Side-chain replacements in an antibody Fv against a cyclic-phosphate processing receiver domain

The target, from a Bacillaceae protein containing this domain, had the sequence: MEKISVFLDDIREAPDGYVLAETMDECLNLLKNFEIEHLSLDHDLLNNTRNGTMLVEIMVSEKLFANRITIHSANSVRLRECTIP

The starting Fv had the sequence: VH: EVQLQESGPSLVKPSQTLSLTCSVTGDSVTNDYWSWIRKFPGNKLEYMGYISSSGSTDYHPSLKSRISITRDTSKNQYYLQLNSVTTEDTATYYCASRRSGVWGAGTTVTVSS VL: DIVLTQSPATLSVTPGDSVSLSCRASQSIGKNLHWYQQKSHESPRLLIKYARYRASGIPSRFSGSGSGTDFTLSINSVETEDFGMYFCQQNSQELNTFGGGTKLEIK

Backbone model:
Amino acid sequence: MEKISVFLDDIREAPDGYVLAETMDECLNLLKNFEIEHLSLDHDLLNNTRNGTMLVEIMVSEKLFANRITIHSANSVRLRECTIP
Amino acid sequence: EVQLQESGPSLVKPSQTLSLTCSVTGDSVTNDYWSWIRKFPGNKLEYMGYISSSGSTDYHPSLKSRISITRDTSKNQYYLQLNSVTTEDTATYYCASRRSGVWGAGTTVTVSS
Amino acid sequence: DIVLTQSPATLSVTPGDSVSLSCRASQSIGKNLHWYQQKSHESPRLLIKYARYRASGIPSRFSGSGSGTDFTLSINSVETEDFGMYFCQQNSQELNTFGGGTKLEIK
Repeated sequence: MEKISVFLDDIREAPDGYVLAETMDECLNLLKNFEIEHLSLDHDLLNNTRNGTMLVEIMVSEKLFANRITIHSANSVRLRECTIP
Repeated sequence: EVQLQESGPSLVKPSQTLSLTCSVTGDSVTNDYWSWIRKFPGNKLEYMGYISSSGSTDYHPSLKSRISITRDTSKNQYYLQLNSVTTEDTATYYCASRRSGVWGAGTTVTVSS
Repeated sequence: DIVLTQSPATLSVTPGDSVSLSCRASQSIGKNLHWYQQKSHESPRLLIKYARYRASGIPSRFSGSGSGTDFTLSINSVETEDFGMYFCQQNSQELNTFGGGTKLEIK
């Protein structure tokens, strides 16, 4: 149980077994301090903020990896999964 | 499994520079935030600073004028350098992986004439 | 600077007792609070991360709770191997700080 799973969402509650991050800064802090099993990112937060691209750029430059990365939607539309090696 | 091992002198004279090495196995020194932490007599812990995956550093404000944390990626090691030591720097020094939460066994350094 | 205040400084208990250790932060740190155990002549061992998640290999009698400024480590039915020092640590800022510790000792 050393790895955690993170759910980045400013509106919804995290699923059972996930740590909620409500902001990009909270998400980044978790990535800097824990090994991550699953990182689930809110589609709208990534696309509707100036910092969405910055989060991914920092993750790459600082090697802040998760075993699995997915994008989730606030509403009815299914999202594609992303995997980072 | 990540493992860390501190090495360096056990005795340093006042005004000299304390130099310690952390040898990392089971992970690359470029893949985490690598910390130096010390425990004083009386069991007080102090976070001294870190070197990140990209090589960026940050230091405790009280130490900024005399601390340096560096690394050698080819040896998979990172280092503590603490200048102008006094007897108040007597402590057990630990290296630690921030993201994995693993610590070295610690090395006790005494500053004495 | 974020100051972590641990209380009590010493807890004297009999094996089988249940105990709670307190850590209070000088300002809100959200859930960025971790608990370590350190026995004599050993390095610190991570017990609880992010206020409530047990680290690998930590028995279920250890649990953590709290957010913001008030945090608790609970040990349900203390065992003889549990005696030692307990530290809280925060990482809500780039530089971490530690609490002063609570000593858990046999009564």

All structures and binding effects described here were computed, and none was measured. HC and LC denote the antibody's heavy and light chains, and numbering is sequential along each chain.

The site centered on the target's helical residues Asn29 to Asn33 and the following Phe34 and Glu35. On one side lay target Glu62 and Lys63, and on the other, strand residues including Ile4 and Val19. Initially, HC Arg99 reached across the center, HC serines 52 to 54 hydrogen-bonded to Glu62, and the light chain covered the strands and part of the helix.

The first design combined HC S100T and LC A55Q, with which the Fv was predicted to bind about as before. HC Thr100 rested against target Glu35, which serine had only grazed, and LC Gln55 brushed target Met1. HC Arg99 lost its packing against target Leu64. These small shifts brought no net benefit, and the starting Fv remained the current lead.

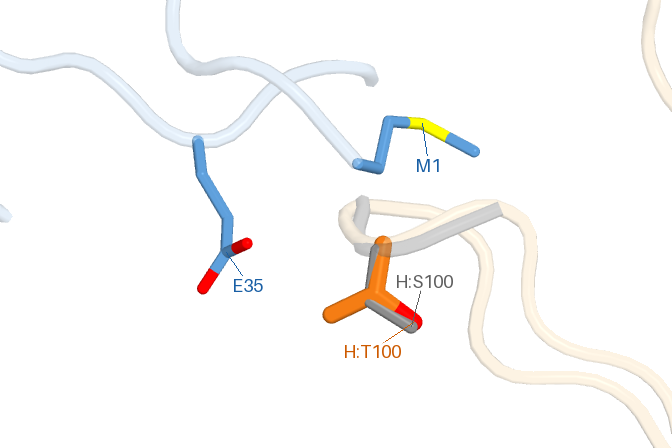
HC S100T is shown with target Met1 and Glu35, with the old side chain gray, the new one orange and target residues blue. Dashes in these pictures mark polar contacts in a single prediction; a bond that most other predictions lack is treated as absent in the text.

Engineered into the current lead, HC S52E with LC R54V, S92Q and E94Y weakened predicted binding. No reliable pose emerged. HC Ser52 had hydrogen-bonded to target Glu62, which a glutamate might repel, and tyrosine could not reproduce the salt bridge from LC Glu94 to target Lys32. The other two positions had made little or no contact.

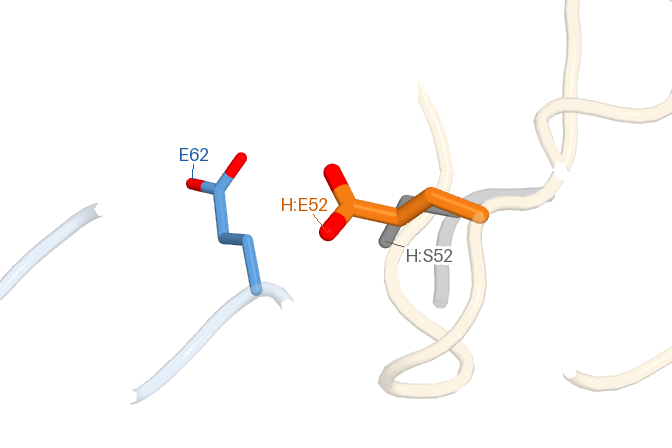
HC S52E is shown with target Glu62.

In the next design, HC S53D and LC S56G sharply lowered predicted binding, leaving the pose uncertain. HC Ser53 had lain against target Glu62 and hydrogen-bonded to its backbone, so aspartate probably brought like charges together. Glycine also removed the LC side chain that had touched target Glu2.

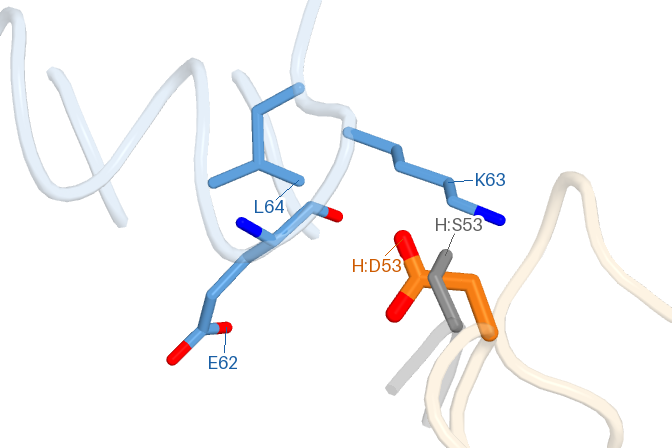
HC S53D is shown with target Glu62, Lys63 and Leu64.

HC S100Y and G101H appeared to improve binding in the model. Tyr100 packed against target Glu35, and His101 hydrogen-bonded to the backbone of target Asn33, where glycine had made no steady contact. HC Asn31 gained a hydrogen bond to target Lys63 and HC Arg98 settled against Lys32, although HC Arg99 gave up contacts with Phe34, Glu35 and Leu64. Since threonine at HC 100 had also reached Glu35 without evident benefit, the larger ring or the histidine may have made the difference. Both replacements were carried forward.

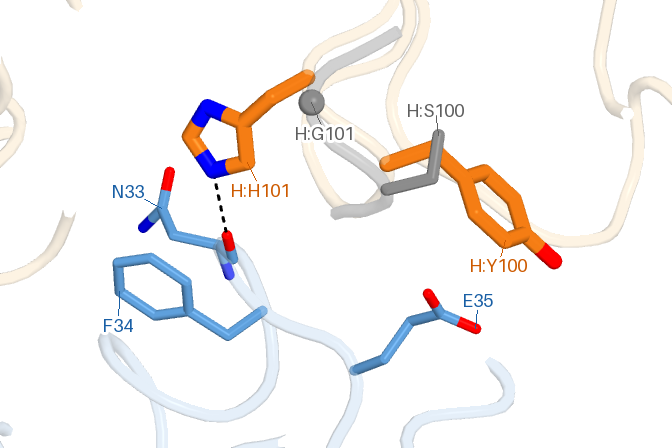
HC S100Y and G101H are shown with target Asn33, Phe34 and Glu35.

With HC Y33F and H101K plus LC Y50D and N91H, the Fv was expected to bind far less avidly. Its placement could not be established. The replacements removed a hydroxyl from the HC ring lying on target Lys32 and Glu62, and altered two hydrogen-bonding partners of target Asn33, HC His101 and LC Asn91. A particularly plausible liability was the charge introduced at LC 50, where tyrosine had covered the nonpolar target residues Val19, Leu30 and Phe34.

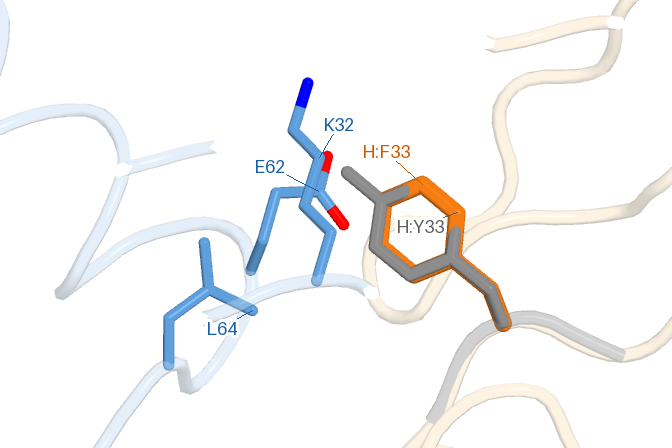
HC Y33F, laid onto the earlier design's pose, is shown with target Lys32, Glu62 and Leu64.

Introduced together, HC N31E and S54K greatly loosened predicted binding. Charge alone would have recommended both, because HC Asn31 had hydrogen-bonded to target Lys63 and HC Ser54 to target Glu62. Yet no dependable pose was found. One or both longer side chains may have overshot a spacing suited to short polar groups.

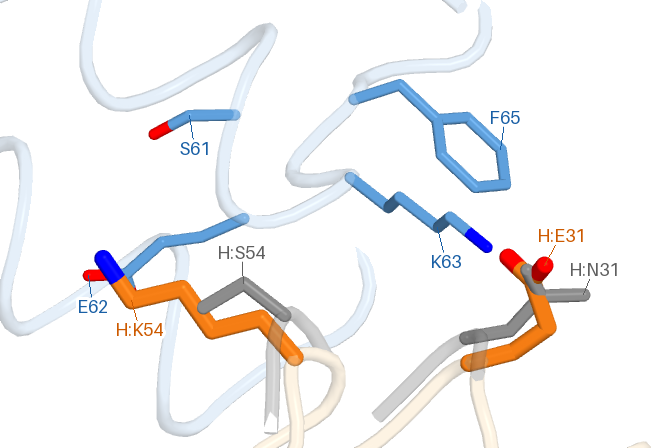
HC S54K and N31E are shown with target Ser61, Glu62, Lys63 and Phe65.

The single replacement LC N96H raised predicted binding. Asparagine had made no steady target contact, and histidine only skimmed target Asn33. HC Arg99 regained its packing on target Phe34 but lost a hydrogen bond to the Leu31 backbone, while HC Arg98 eased away from Lys32 and Asn33. These contacts did not readily explain the gain, although the replacement was clearly its source. This design became the current lead.

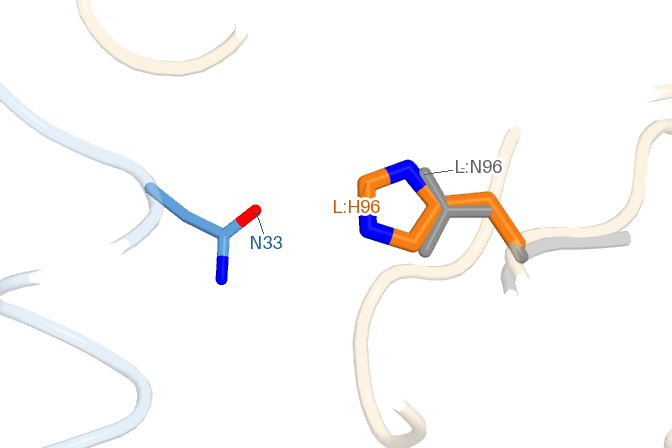
LC N96H is shown with target Asn33.

HC S54G, Y100S and H101G, together with LC E94K, appeared to impair modelled binding severely. Reverting HC 100 and 101 erased their contacts with target Glu35 and Asn33. HC Gly54 lost the serine's hydrogen bonds to target Glu62, and HC Ser53 also loosened its hold there. LC Lys94 made no steady contact, consistent with repulsion from target Lys32, the former salt-bridge partner. New hydrogen bonds from HC Tyr33 to Glu62 and HC Arg99 to the Leu31 backbone did not compensate.

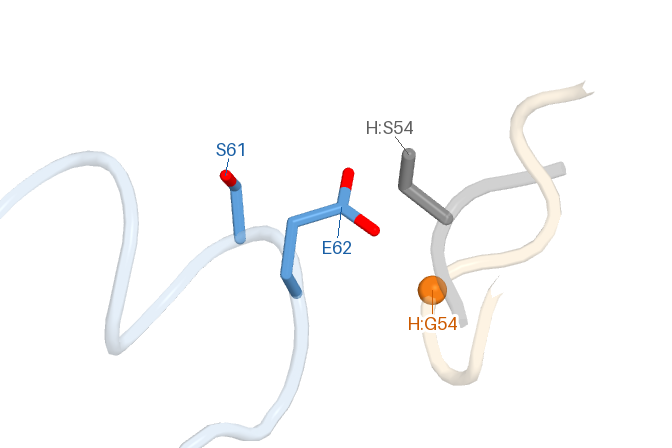
HC S54G is shown with target Ser61 and Glu62.

With HC R98I and LC Y53I, the Fv was predicted to bind much less avidly, and no credible pose remained. HC Arg98 had made only glancing contact with target Lys32 and Asn33, while LC Tyr53 had packed on target Val19. Branched isoleucine may have fitted either loop poorly, but the earlier contacts did not account for so large a loss.

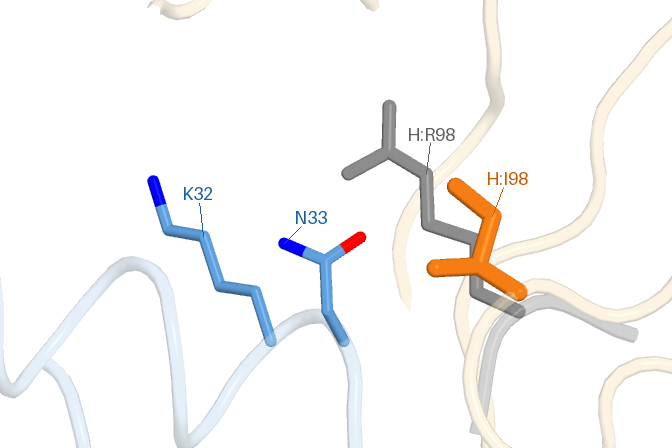
HC R98I is shown with target Lys32 and Asn33.

Built into the current lead, HC R98G and R99N markedly loosened computed binding. The pose was unresolved. HC Arg99 had stretched along target Lys32, Asn33 and Phe34, a span that asparagine was probably too short to cover. Glycine next door may also have made the loop more flexible.

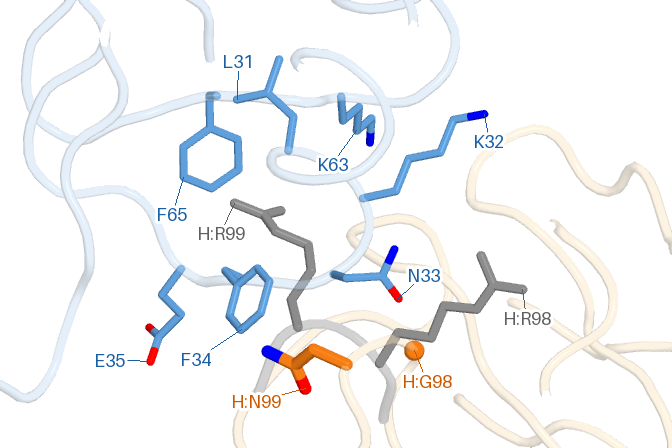
HC R99N and R98G, laid onto the earlier design's pose, are shown with target Leu31 to Glu35, Lys63 and Phe65.

Next, LC G30K, Y53M, N91T and S92I raised predicted binding. Where glycine had made no steady contact, LC Lys30 formed salt bridges with target Glu22 and Glu26. Flexible LC Met53 packed on target Ile4, whereas tyrosine had lain on Val19. LC Thr91 kept the backbone hydrogen bond to target Asn29 and the packing on Asn33, but lost the hydrogen bond to Asn33. LC Ile92, like serine, merely grazed Asn29. The new charge pairing offered an attractive explanation, though it was not tested alone. All four replacements entered the current lead.

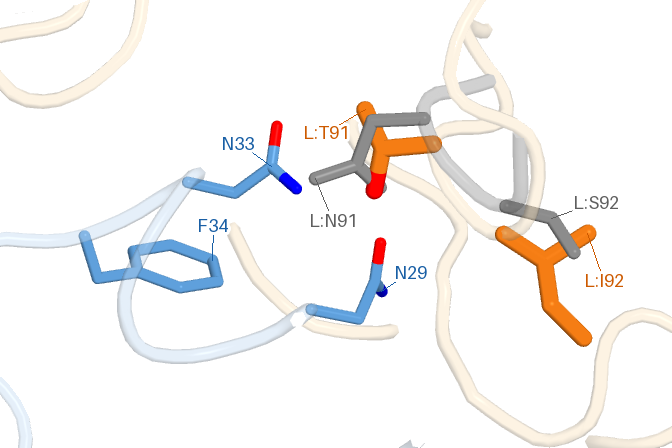
LC N91T and S92I are shown with target Asn29, Asn33 and Phe34.

HC H101D and LC E94Q appeared to impair binding greatly in the model. HC Asp101 lost the hydrogen bond to the target Asn33 backbone, perhaps because a carboxylate cannot donate one as histidine can. Neutral LC Gln94 stayed near target Lys32 but could not form a salt bridge. HC Ser53 and LC Asn32 also lost hydrogen bonds, to target Glu62 and Asn29 respectively, although HC Tyr33 gained one to Glu62.

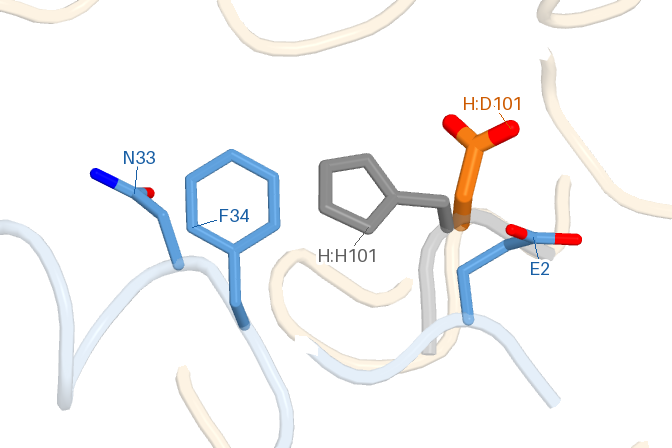
HC H101D is shown with target Glu2, Asn33 and Phe34.

With HC R99P and LC N32E, the Fv was expected to bind far more weakly, and it could not be placed reliably. In the current lead, HC Arg99 hydrogen-bonded to the backbone of target Leu31, Phe34 and Phe65. Proline offered neither the reach nor the donors to do so. LC Glu32 replaced a hydrogen-bonding partner of target Asn29 with an acid.

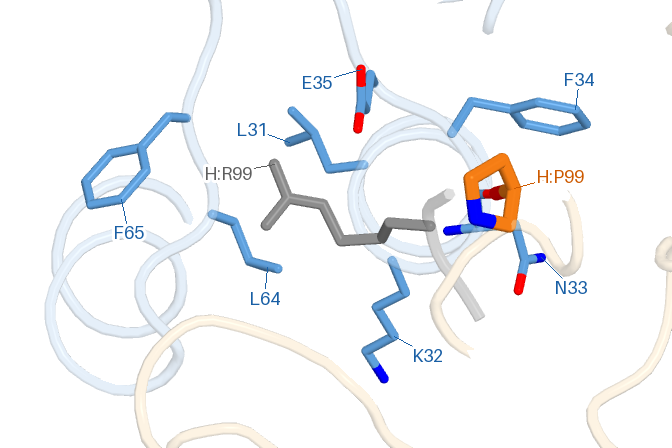
HC R99P is shown with target Leu31 to Glu35, Leu64 and Phe65.

Engineered together, HC R99L and H101T with LC K30N and Y50W substantially loosened predicted binding. No convincing pose resulted. Leucine could supply nonpolar packing but not arginine's hydrogen bonds, and threonine might not reach the target Asn33 backbone. LC Asn30 lacked the charge to pair with target Glu22 and Glu26, while LC Trp50 may have crowded the patch around target Phe34.

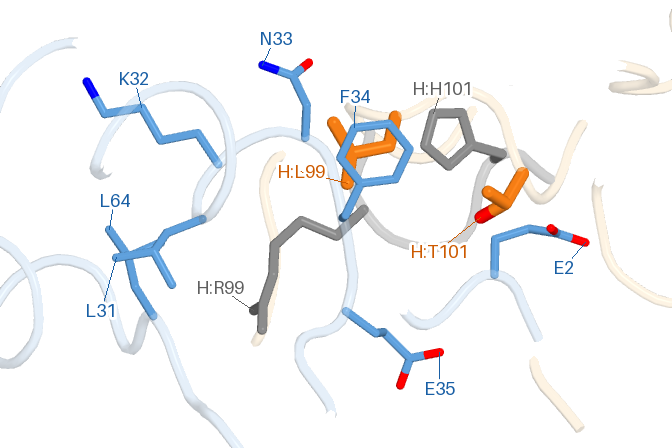
HC R99L and H101T, laid onto the earlier design's pose, are shown with target Glu2, Leu31 to Glu35 and Leu64.

HC T30S and R99G lowered predicted binding steeply. HC Ser30 lost threonine's hydrogen bond to target Lys63. HC Gly99 only skimmed target Lys32 to Glu35, and arginine's hydrogen bonds to the target backbone were gone. HC Ser53 and LC Asn32 lost hydrogen bonds too, and new ones from HC Tyr33 to target Glu62 and HC Arg98 to target Asn33 did not make up the deficit. Removing the arginine was probably the greater disturbance, since the change at HC 30 was conservative.

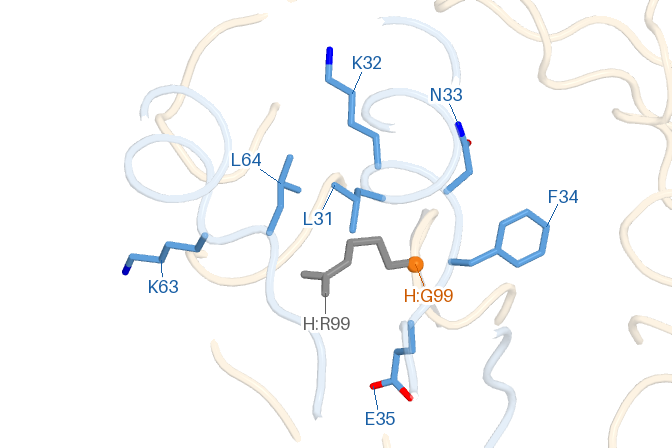
HC R99G is shown with target Leu31 to Glu35, Lys63 and Leu64.

HC S52H and R99D appeared to impair computed binding profoundly, leaving no trustworthy pose. Histidine added bulk where HC Ser52 had hydrogen-bonded to target Glu62. HC Asp99 was short and negative, and so presumably ill suited to the target backbone carbonyls that arginine had engaged.

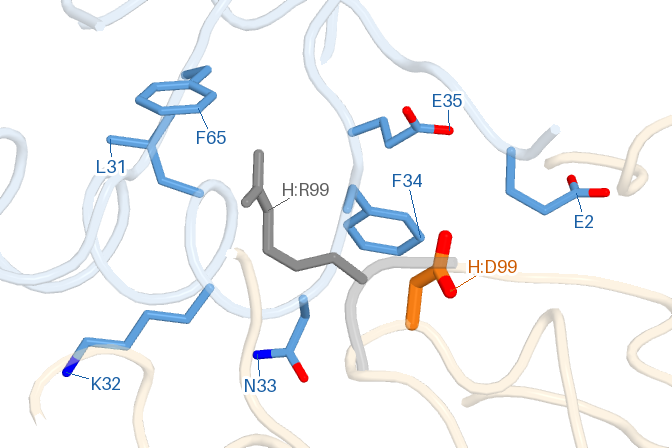
HC R99D, laid onto the earlier design's pose, is shown with target Glu2, Leu31 to Glu35 and Phe65.

The best design overall carried HC S100Y and G101H with LC G30K, Y53M, N91T, S92I and N96H. It was predicted to bind far better than the starting Fv, with moderate confidence in the modelled interface.

Its sequence was: VH: EVQLQESGPSLVKPSQTLSLTCSVTGDSVTNDYWSWIRKFPGNKLEYMGYISSSGSTDYHPSLKSRISITRDTSKNQYYLQLNSVTTEDTATYYCASRRYHVWGAGTTVTVSS VL: DIVLTQSPATLSVTPGDSVSLSCRASQSIKKNLHWYQQKSHESPRLLIKYARMRASGIPSRFSGSGSGTDFTLSINSVETEDFGMYFCQQTIQELHTFGGGTKLEIK

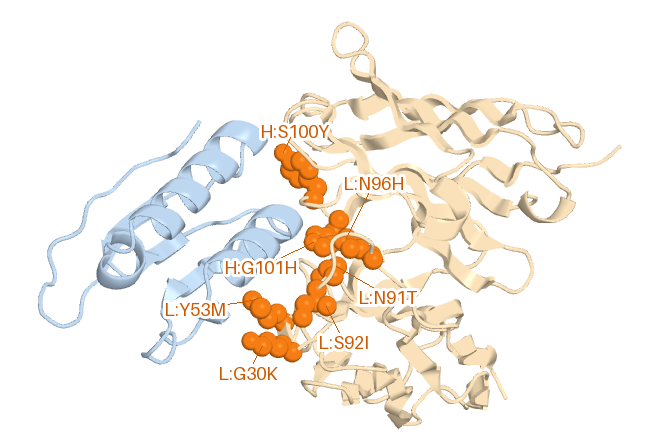
The whole final complex is shown with the target pale blue, the Fv pale orange and side chains differing from the start as orange spheres.

At the center of the site, the predictions favored a long, positive hydrogen-bond donor, HC Arg99, reaching the backbone of target Leu31, Phe34 and Phe65. Every design that replaced it fared far worse, though each carried other changes. Nearby, they favored HC Tyr100 against target Glu35, HC His101 at the Asn33 backbone, and histidine at LC 96.

Around this center, the preferred design kept small serines at HC 52 to 54 for target Glu62, and neutral polar groups at HC 30 and 31 for Lys63 and at LC 32 for Asn29. LC Tyr50 and Met53 covered the target's nonpolar patch of Ile4, Val19, Leu30 and Phe34. Charges were paired, LC Glu94 with target Lys32 and LC Lys30 with target Glu22 and Glu26. Although most replacements were assessed only in combination, the predictions argued against bulk or charge beside Glu62, an acid on the nonpolar patch, and the loss of HC Arg98, HC His101 or the negative charge at LC 94.